The surface this nanobody covers on flavodoxin from Limosilactobacillus is made mostly of loops, with a few helical residues alongside. It offers exposed aromatic rings, backbone groups available for hydrogen bonding, and several charged side chains. Every structure and effect described here comes from a prediction model, and no binding has been measured.

The target sequence: MNTLILYDTLYGHNFELGNFIHQTLLPSAIFLSFKEALQVKLDSINLLILCPCTYGEGQLTAPEEKFYNYLCQFSVPRLVYYIAGVGDKNFGPAKFANAVNTFDHQLRQHGASPLASSLKIDYEDLPAAQQTVTDEITNFLRKGRDSNH

The starting nanobody: QVQLQESGGGLVAAGGSLRLSCAASGNISNIIIVGWYRQAPGKERELVASITSEGIADYADSVKGRFTISRDNAKNTVYLAMASLKPEDTAVYYCAAADRDARHGSPSRPKGYNYWGQGTQVTVSS

Structure prediction before any mutation:
Amino acid sequence: MNTLILYDTLYGHNFELGNFIHQTLLPSAIFLSFKEALQVKLDSINLLILCPCTYGEGQLTAPEEKFYNYLCQFSVPRLVYYIAGVGDKNFGPAKFANAVNTFDHQLRQHGASPLASSLKIDYEDLPAAQQTVTDEITNFLRKGRDSNH
Amino acid sequence: QVQLQESGGGLVAAGGSLRLSCAASGNISNIIIVGWYRQAPGKERELVASITSEGIADYADSVKGRFTISRDNAKNTVYLAMASLKPEDTAVYYCAAADRDARHGSPSRPKGYNYWGQGTQVTVSS
Repeated sequence: MNTLILYDTLYGHNFELGNFIHQTLLPSAIFLSFKEALQVKLDSINLLILCPCTYGEGQLTAPEEKFYNYLCQFSVPRLVYYIAGVGDKNFGPAKFANAVNTFDHQLRQHGASPLASSLKIDYEDLPAAQQTVTDEITNFLRKGRDSNH
Repeated sequence: QVQLQESGGGLVAAGGSLRLSCAASGNISNIIIVGWYRQAPGKERELVASITSEGIADYADSVKGRFTISRDNAKNTVYLAMASLKPEDTAVYYCAAADRDARHGSPSRPKGYNYWGQGTQVTVSS
């Protein structure tokens, strides 16, 4: 299983989430920022995990936009993905963690399959959200092992 | 170890314009975001606008379309251009900045900023 975990962060919350996933659940994954994402050939990746941040009027950051535009060049029918992004509910529902929606829509359009529904996390709820993320990823990994009897 | 100095406040008629400046000095290389807050008498301090070190701006709904936040990296200065000013904009305006030591906060809340200026008064007459 070739796994890539990407994060972008301002206050460190999405780094904390991505690092938790990496250290606790997927220690053999490649863990990089969105700024470094093009160092990895996407066609060598089976599982893509995104911890994107959202700023401005619900927009992607410049590194996230660069990766988004890179993804537009590919069909990825064998890629499985999961998106869990930390944001701030005080910016209102239109802006809150909207990068999660943007990447989810794009990955589906290019043929990828989610391992679970994407997760928008308020920064104050991050400890509880780590359990949700653990349950979703662990369930996916268990199904893979069970299919190999 | 970061000092913030606001300037540009004053008295202006309704419909007028002002430009606030926030000059940063000291250990500024690790600043991730600068915000403008305001506090009217008897009210809580509220976020007006913020701008990240990469130039991404955000605005409170009450000022969107009237105010513009910008930065000049060569001068280490963040500006708040205020247009179409209303009496309701009357407040002390504070510049605030955060570095990575503010990691448990968020740009929408005062506790997400660990450096504060002294404030500059903006008064909008009717």

Residues are numbered sequentially along each chain, without an antibody numbering scheme. Each step mutates the nanobody and compares the result with the baseline, the best design up to that point.

## Positions 56 and 104

In the binder's CDR2, Ile56 rests on target Tyr55, while His104 in CDR3 only grazes target His13 and Tyr123. What happens with Ile56 to Leu and His104 to Gly together?

The modelled interaction gets stronger, and the pair enters the baseline. Leu56 keeps Tyr55 and also reaches target Gly56 and Gln59, while Gly104 forms a backbone-to-backbone hydrogen bond with target Tyr11. Broader packing and a more pliable loop may both help, but neither mutation is tested alone.

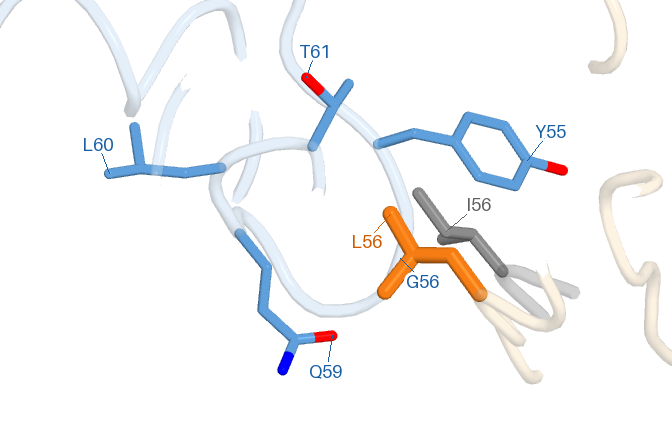
Ile56 to Leu near target Tyr55, Gly56 and Gln59, with the old side chain gray, the new one orange and target residues blue. In every panel, a dashed line is a polar contact in that particular model; some don't hold up in repeat predictions, and the text doesn't count them.

## Position 50

Binder Ser50, in CDR2, hydrogen bonds to target Tyr55. How does Ser50 to Val fare?

The design is far less likely to bind, by the model, which finds no convincing placement for it. Valine gives up the hydroxyl, but that need not be the cause: its branch next to the backbone may simply fit poorly here.

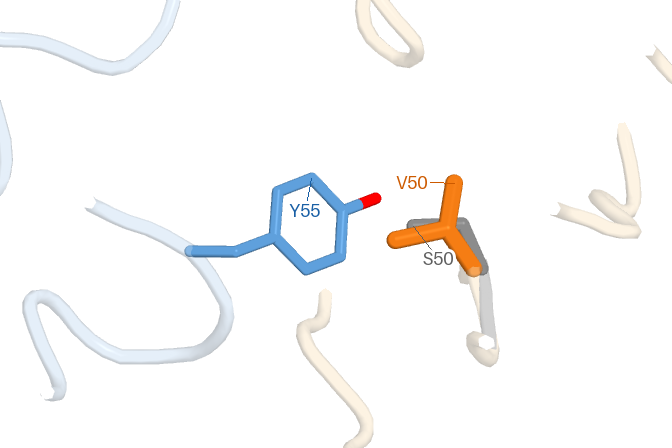
Ser50 to Val near target Tyr55, with the variant laid onto the earlier pose.

## Position 59

The backbone of binder Tyr59, in CDR2, hydrogen bonds to target Glu57 and Lys95. Does Tyr59 to Lys make a difference?

Predicted binding is about the same, and the baseline keeps tyrosine. Lysine retains the bond to Lys95, though not the one to Glu57. This position works through its backbone, which probably makes the side chain less important.

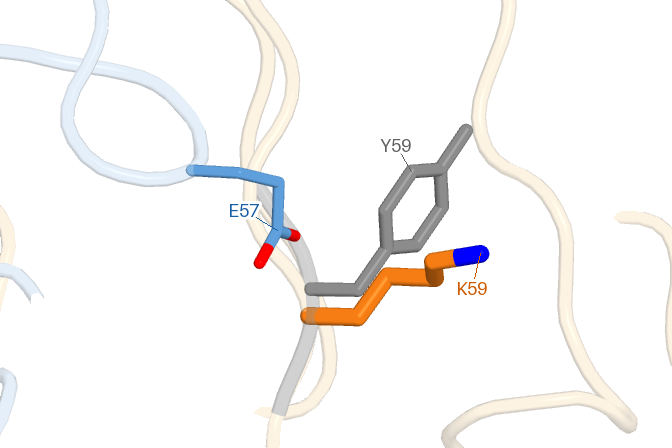
Tyr59 to Lys near target Glu57.

## Positions 107 and 108

In CDR3, Pro107 sits against target Tyr11, Tyr55 and Phe91. Its neighbour Ser108 touches Phe91 and hydrogen bonds to target Asp88 and Asn90. What follows from Pro107 to Met with Ser108 to Thr?

The variant is predicted to bind far worse, and its placement is uncertain. Losing a rigid proline among aromatic rings could unsettle the loop, although this step alone cannot separate the two mutations.

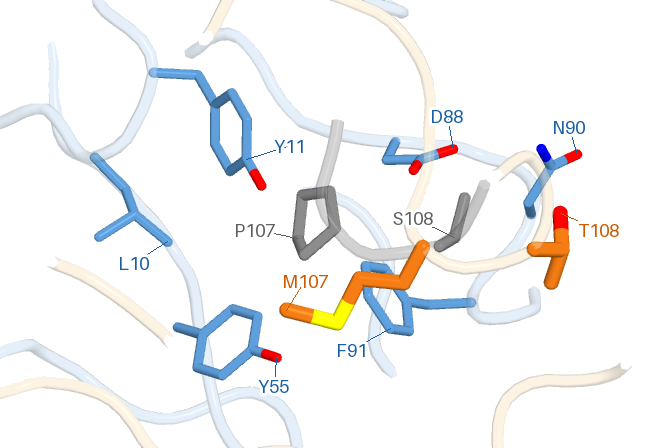
Pro107 to Met and Ser108 to Thr near target Tyr11, Tyr55, Asp88, Asn90 and Phe91, laid onto the earlier pose.

## Position 56

Binder Leu56 lies against target Tyr55, Gly56 and Gln59. What does Leu56 to Phe do?

It makes the modelled interaction much weaker. Of those three partners, phenylalanine keeps only Tyr55, and binder Ile33, Ser50 and Thr52 all lose touch with that tyrosine. The larger, stiffer ring seems to displace its neighbours from their shared partner.

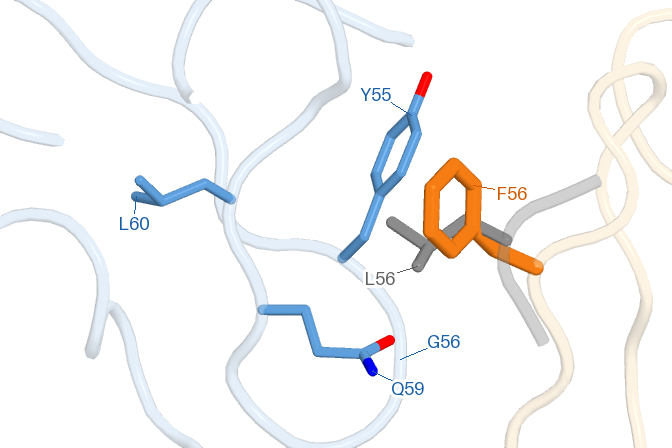
Leu56 to Phe near target Tyr55, Gly56 and Gln59.

## Positions 54 and 103

Glu54 in CDR2 hydrogen bonds to the backbone of target Ala62, and Arg103 in CDR3 leans on target Tyr11. How does the binder respond to Glu54 to Leu plus Arg103 to Ala?

Predicted binding is far worse, with no reliable arrangement of the complex. Leucine's side chain cannot hydrogen bond, and alanine offers little surface to an aromatic ring. Either loss could be responsible.

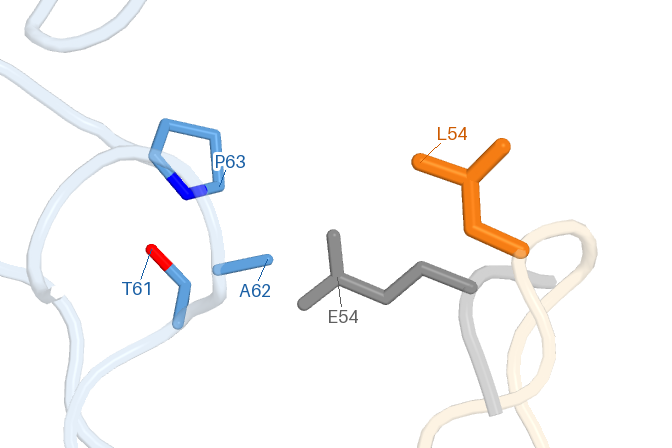
Glu54 to Leu near target Thr61, Ala62 and Pro63.

## Position 108

Binder Ser108 bonds to target Asp88 and Asn90 and touches Phe91. What does Ser108 to Thr do by itself?

This design is predicted to bind better and becomes the baseline. Threonine keeps both hydrogen bonds and now packs against all three residues, presumably helped by its extra methyl group. The result also points to Pro107 to Met as the damaging half of the earlier pair.

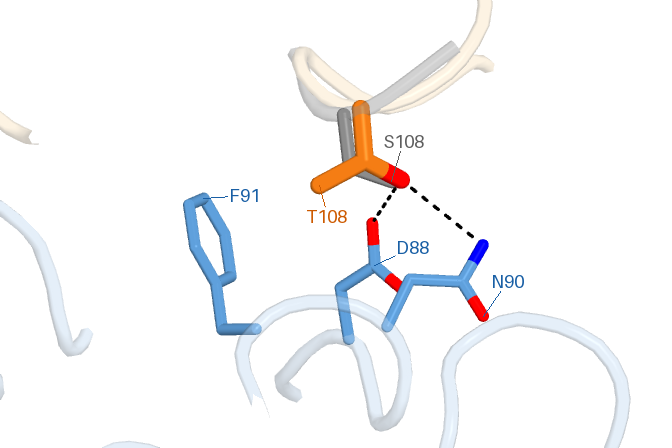
Ser108 to Thr near target Asp88, Asn90 and Phe91.

## Position 113

Tyr113, late in CDR3, only brushes target Tyr11. What comes of Tyr113 to Leu?

By the model, binding becomes far less likely, and no dependable pose emerges. So faint a contact does not explain the loss. The tyrosine may support the shape of CDR3 from within the nanobody.

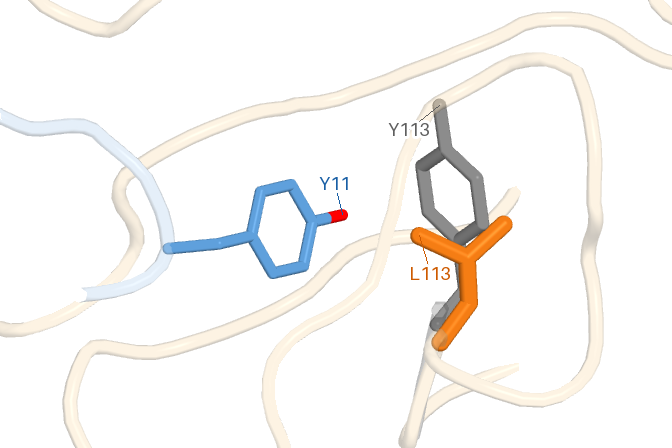
Tyr113 to Leu near target Tyr11, laid onto the earlier pose.

## Position 58

Asp58 in CDR2 touches target Tyr55, Gly56 and Phe91. It forms a salt bridge with target Lys95 but also lies near the like charge of Glu57. Where does Asp58 to Tyr lead?

The modelled interaction weakens. Tyrosine keeps Gly56 and Phe91 but loses Tyr55 and the salt bridge. It removes the repulsion too, so its bulk may outweigh that relief.

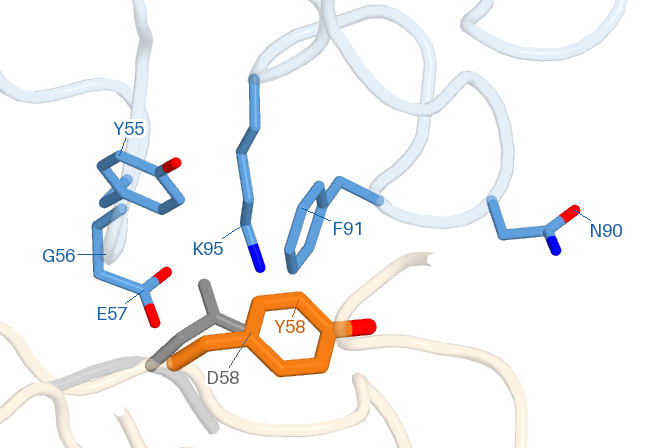
Asp58 to Tyr near target Tyr55, Gly56, Glu57, Phe91 and Lys95.

## Position 58 again

Binder Asp58 still sits between target Glu57 and Lys95. What about Asp58 to Glu, which keeps the charge and adds a carbon?

This variant is predicted to bind worse. Both the salt bridge and the repulsion remain, but the contact with target Gly56 goes, as does the backbone bond from binder Tyr59 to Lys95. The site appears to have little room for extra length.

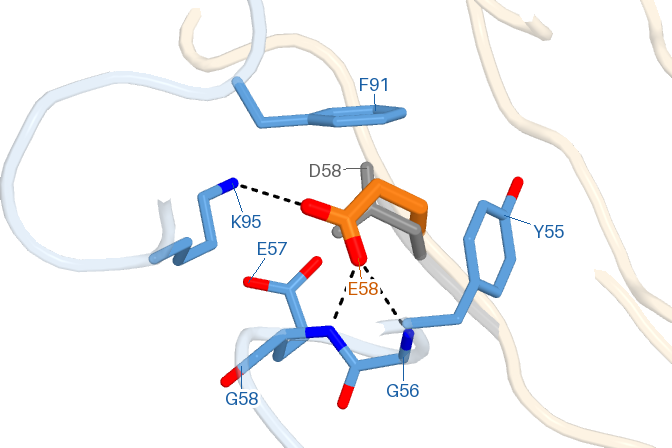
Asp58 to Glu near target Gly56, Glu57, Phe91 and Lys95.

## Positions 103 and 105

Binder Arg103 rests on target Tyr11, and the backbone of binder Gly105 hydrogen bonds to target His13. What is the effect of Arg103 to Lys with Gly105 to Ser?

The model rates binding as less likely. Ser105 keeps the His13 bond and gains contact with Tyr11, but Lys103 hardly reaches that ring. The loss of arginine's flat guanidinium group or of glycine's backbone freedom could account for it.

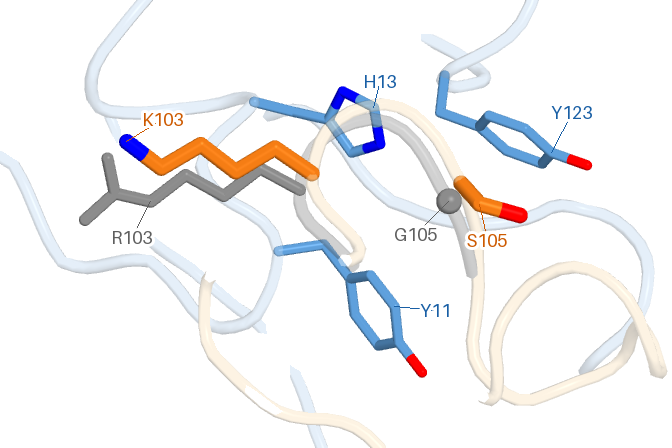
Arg103 to Lys and Gly105 to Ser near target Tyr11 and His13.

## Position 106

Ser106 in CDR3 hydrogen bonds to target Asp88 and touches Tyr123. How does Ser106 to Met compare?

Predicted binding drops. Methionine spreads across target His13, Val86, Gly87, Asp88 and Tyr123, but gives up serine's hydrogen bond. Binder Arg103 and Gly104 also lose their hold on target Tyr11, suggesting that the wider contact comes at the cost of the loop's fit.

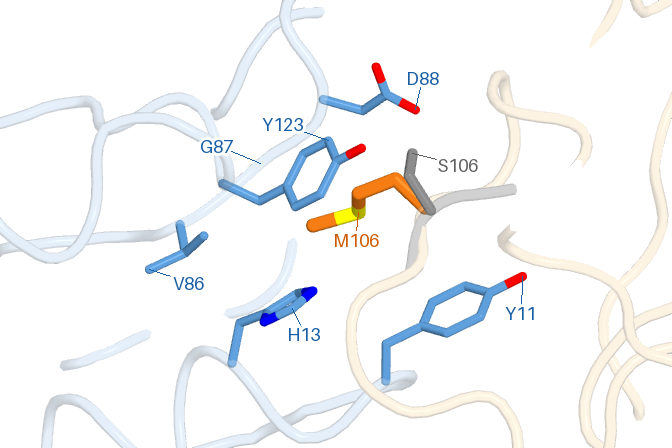
Ser106 to Met near target His13, Val86, Gly87, Asp88 and Tyr123.

## Position 50 again

Binder Ser50 still hydrogen bonds to target Tyr55. What does the model make of Ser50 to Leu?

The modelled interaction strengthens, and Leu50 joins the baseline. Leucine reaches target Phe91, so the hydroxyl is evidently dispensable. Nearby, binder Asp58 loses its salt bridge and gains a hydrogen bond to the backbone of target Gly56. Leucine is longer than valine and branches farther out, which probably lets it reach the ring without crowding the backbone.

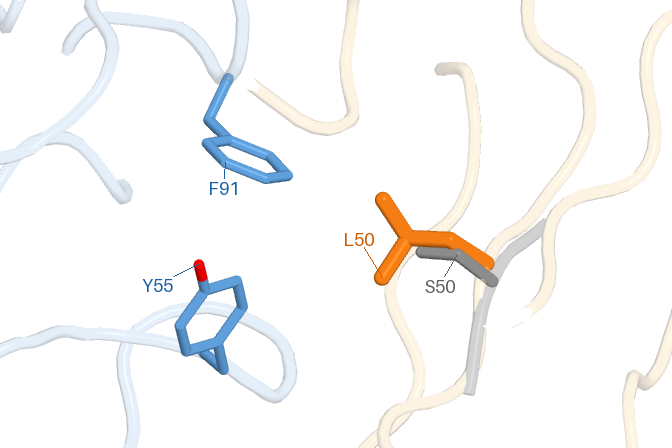
Ser50 to Leu near target Tyr55 and Phe91.

## Position 32

Ile32 in CDR1 lies against target Leu10 and Tyr11. What happens on mutating Ile32 to Pro?

The design is predicted to bind much worse, and the model cannot place it with confidence. Proline offers less hydrophobic reach and constrains the backbone, and either change could disrupt this patch.

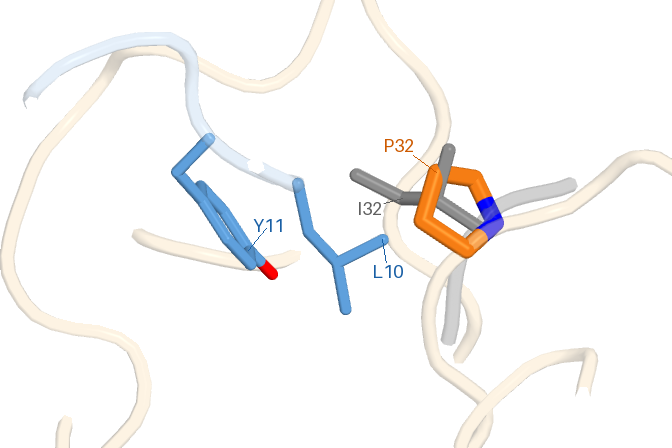
Ile32 to Pro near target Leu10 and Tyr11, laid onto the earlier pose.

## Position 58 beside Leu50

Binder Asp58 now hydrogen bonds to the backbone of target Gly56 and Glu57 and touches Phe91, still close to Glu57's negative charge. What does Asp58 to Ser bring?

Binding becomes more likely, by the model, and the mutation is carried into the baseline. Serine keeps the Gly56 bond and the Phe91 contact, and binder Ile33 regains a contact with target Tyr55. With the salt bridge already gone, a small neutral residue probably relieves repulsion at little cost, without the bulk of tyrosine or glutamate.

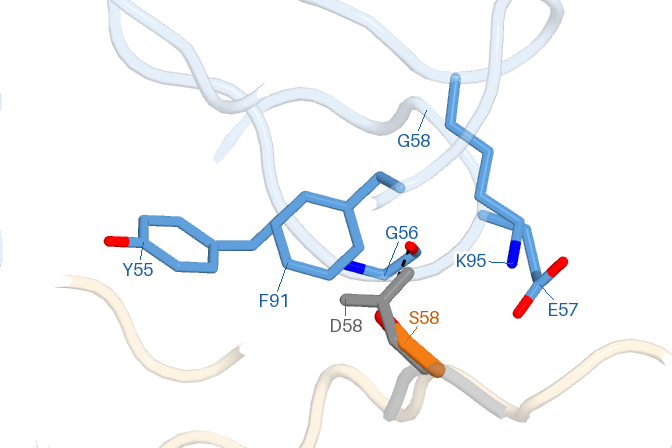
Asp58 to Ser near target Gly56, Glu57 and Phe91.

## Positions 59 and 104

Binder Tyr59 makes backbone bonds to target Glu57 and Lys95, and binder Gly104 makes one to target Tyr11. How does Tyr59 to Lys combine with Gly104 to Tyr?

Together they weaken the modelled interaction. Lys59 again keeps only the Lys95 bond. Tyr104 touches target His13 and hydrogen bonds to Glu16, but the backbone bond to Tyr11 disappears, as does Arg103's contact with it. Tyr104 is the likelier cause, since Lys59 alone was neutral on an earlier baseline.

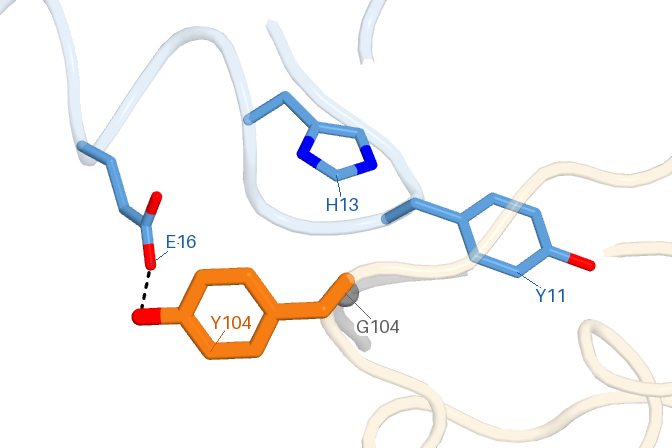
Gly104 to Tyr near target Tyr11, His13 and Glu16.

## Positions 106 and 107

Binder Ser106 bonds to target Asp88 and touches Tyr123, while Pro107 sits on target Tyr11 and Phe91. What results from Ser106 to Thr with Pro107 to Ser?

Predicted binding falls sharply. The nanobody shifts, bringing Thr106 against target Tyr7 and Phe31, and Ser107 against Ile30 and Phe31. Binder Ile33, Leu50 and Thr52 lose their contacts with target Tyr55 or Phe91. Losing proline's rigidity is a plausible cause, though the two mutations are not separated.

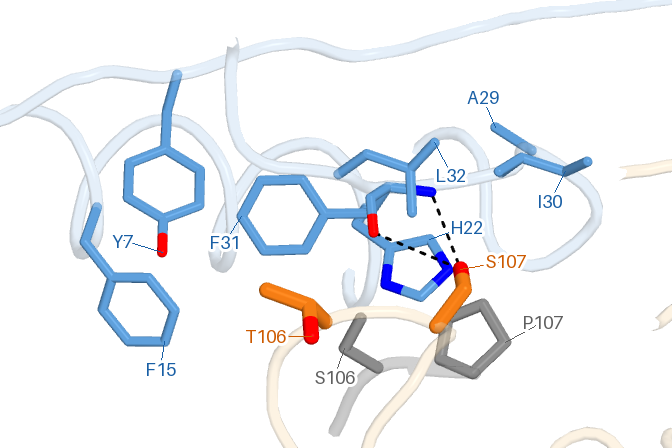
Ser106 to Thr and Pro107 to Ser near target Tyr7, Ile30 and Phe31, with the old binder laid onto the new pose.

## Positions 104 and 108

Binder Gly104 bonds to the backbone of target Tyr11, and Thr108 fits against target Asp88, Asn90 and Phe91, bonding to the first two. What do Gly104 to Glu and Thr108 to Tyr do?

They leave the design far less likely to bind, by the model. Glu104 scarcely meets Tyr11, and Tyr108 touches Asp88 and Phe91 but makes neither hydrogen bond. Binder Arg109 gains a salt bridge to Asp88, while Ile33, Leu50 and Leu56 lose contacts. Either larger side chain may disturb the fit.

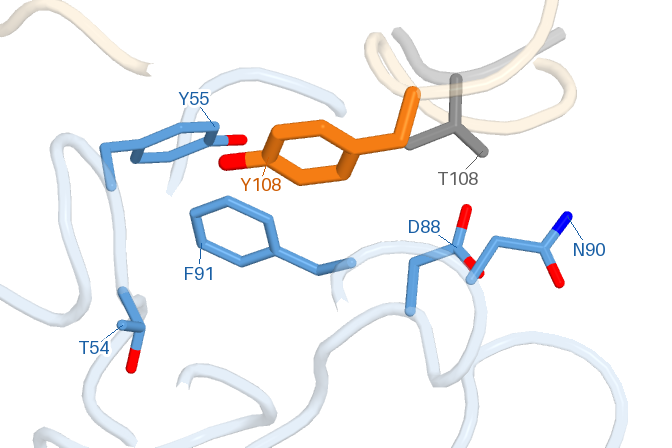
Thr108 to Tyr near target Asp88, Asn90 and Phe91.

## What this target wants

The best design carries Ser50 to Leu, Ile56 to Leu, Asp58 to Ser, His104 to Gly and Ser108 to Thr. It is predicted to bind far better than the starting nanobody, and the model is confident of its interface.

Its sequence: QVQLQESGGGLVAAGGSLRLSCAASGNISNIIIVGWYRQAPGKERELVALITSEGLASYADSVKGRFTISRDNAKNTVYLAMASLKPEDTAVYYCAAADRDARGGSPTRPKGYNYWGQGTQVTVSS

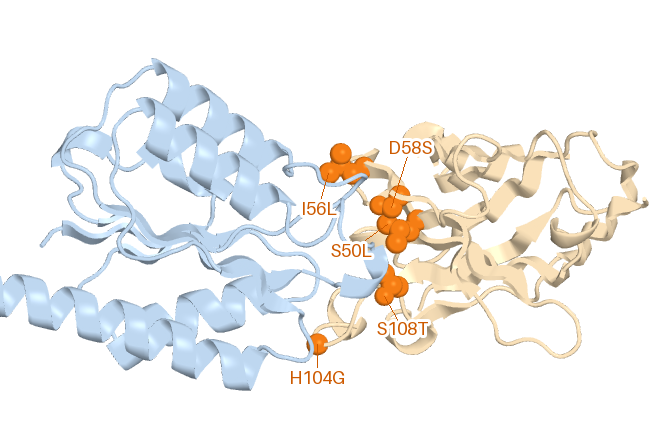
The final complex, with the target pale blue, the binder pale orange and the side chains that differ from the start as orange spheres.

The predictions favor well-fitted packing around target Tyr11, Tyr55 and Phe91. Binder Ile32, Ile33, Arg103 and Pro107 meet Tyr11; Ile33, Thr52 and Leu56 meet Tyr55; and Leu50 and Pro107 meet Phe91. Leucine suits positions 50 and 56, where valine and phenylalanine, respectively, do poorly.

At the polar sites, the predictions favor small hydroxyl side chains: Ser58 for the backbone of target Gly56, Ser106 for Asp88, and Thr108 for Asp88 and Asn90. Binder Gly104 and Gly105 contribute backbone bonds to target Tyr11 and His13. Binder Lys64 and Arg109 pair with target Glu57 and Glu124, although no step tests them.

The predictions argue against larger residues at binder positions 58 and 106, and probably 104, and against proline at 32. They favor keeping Pro107, and also Tyr113 despite its slight contact. New contacts tend not to help when they come at the expense of those around the target's aromatic rings.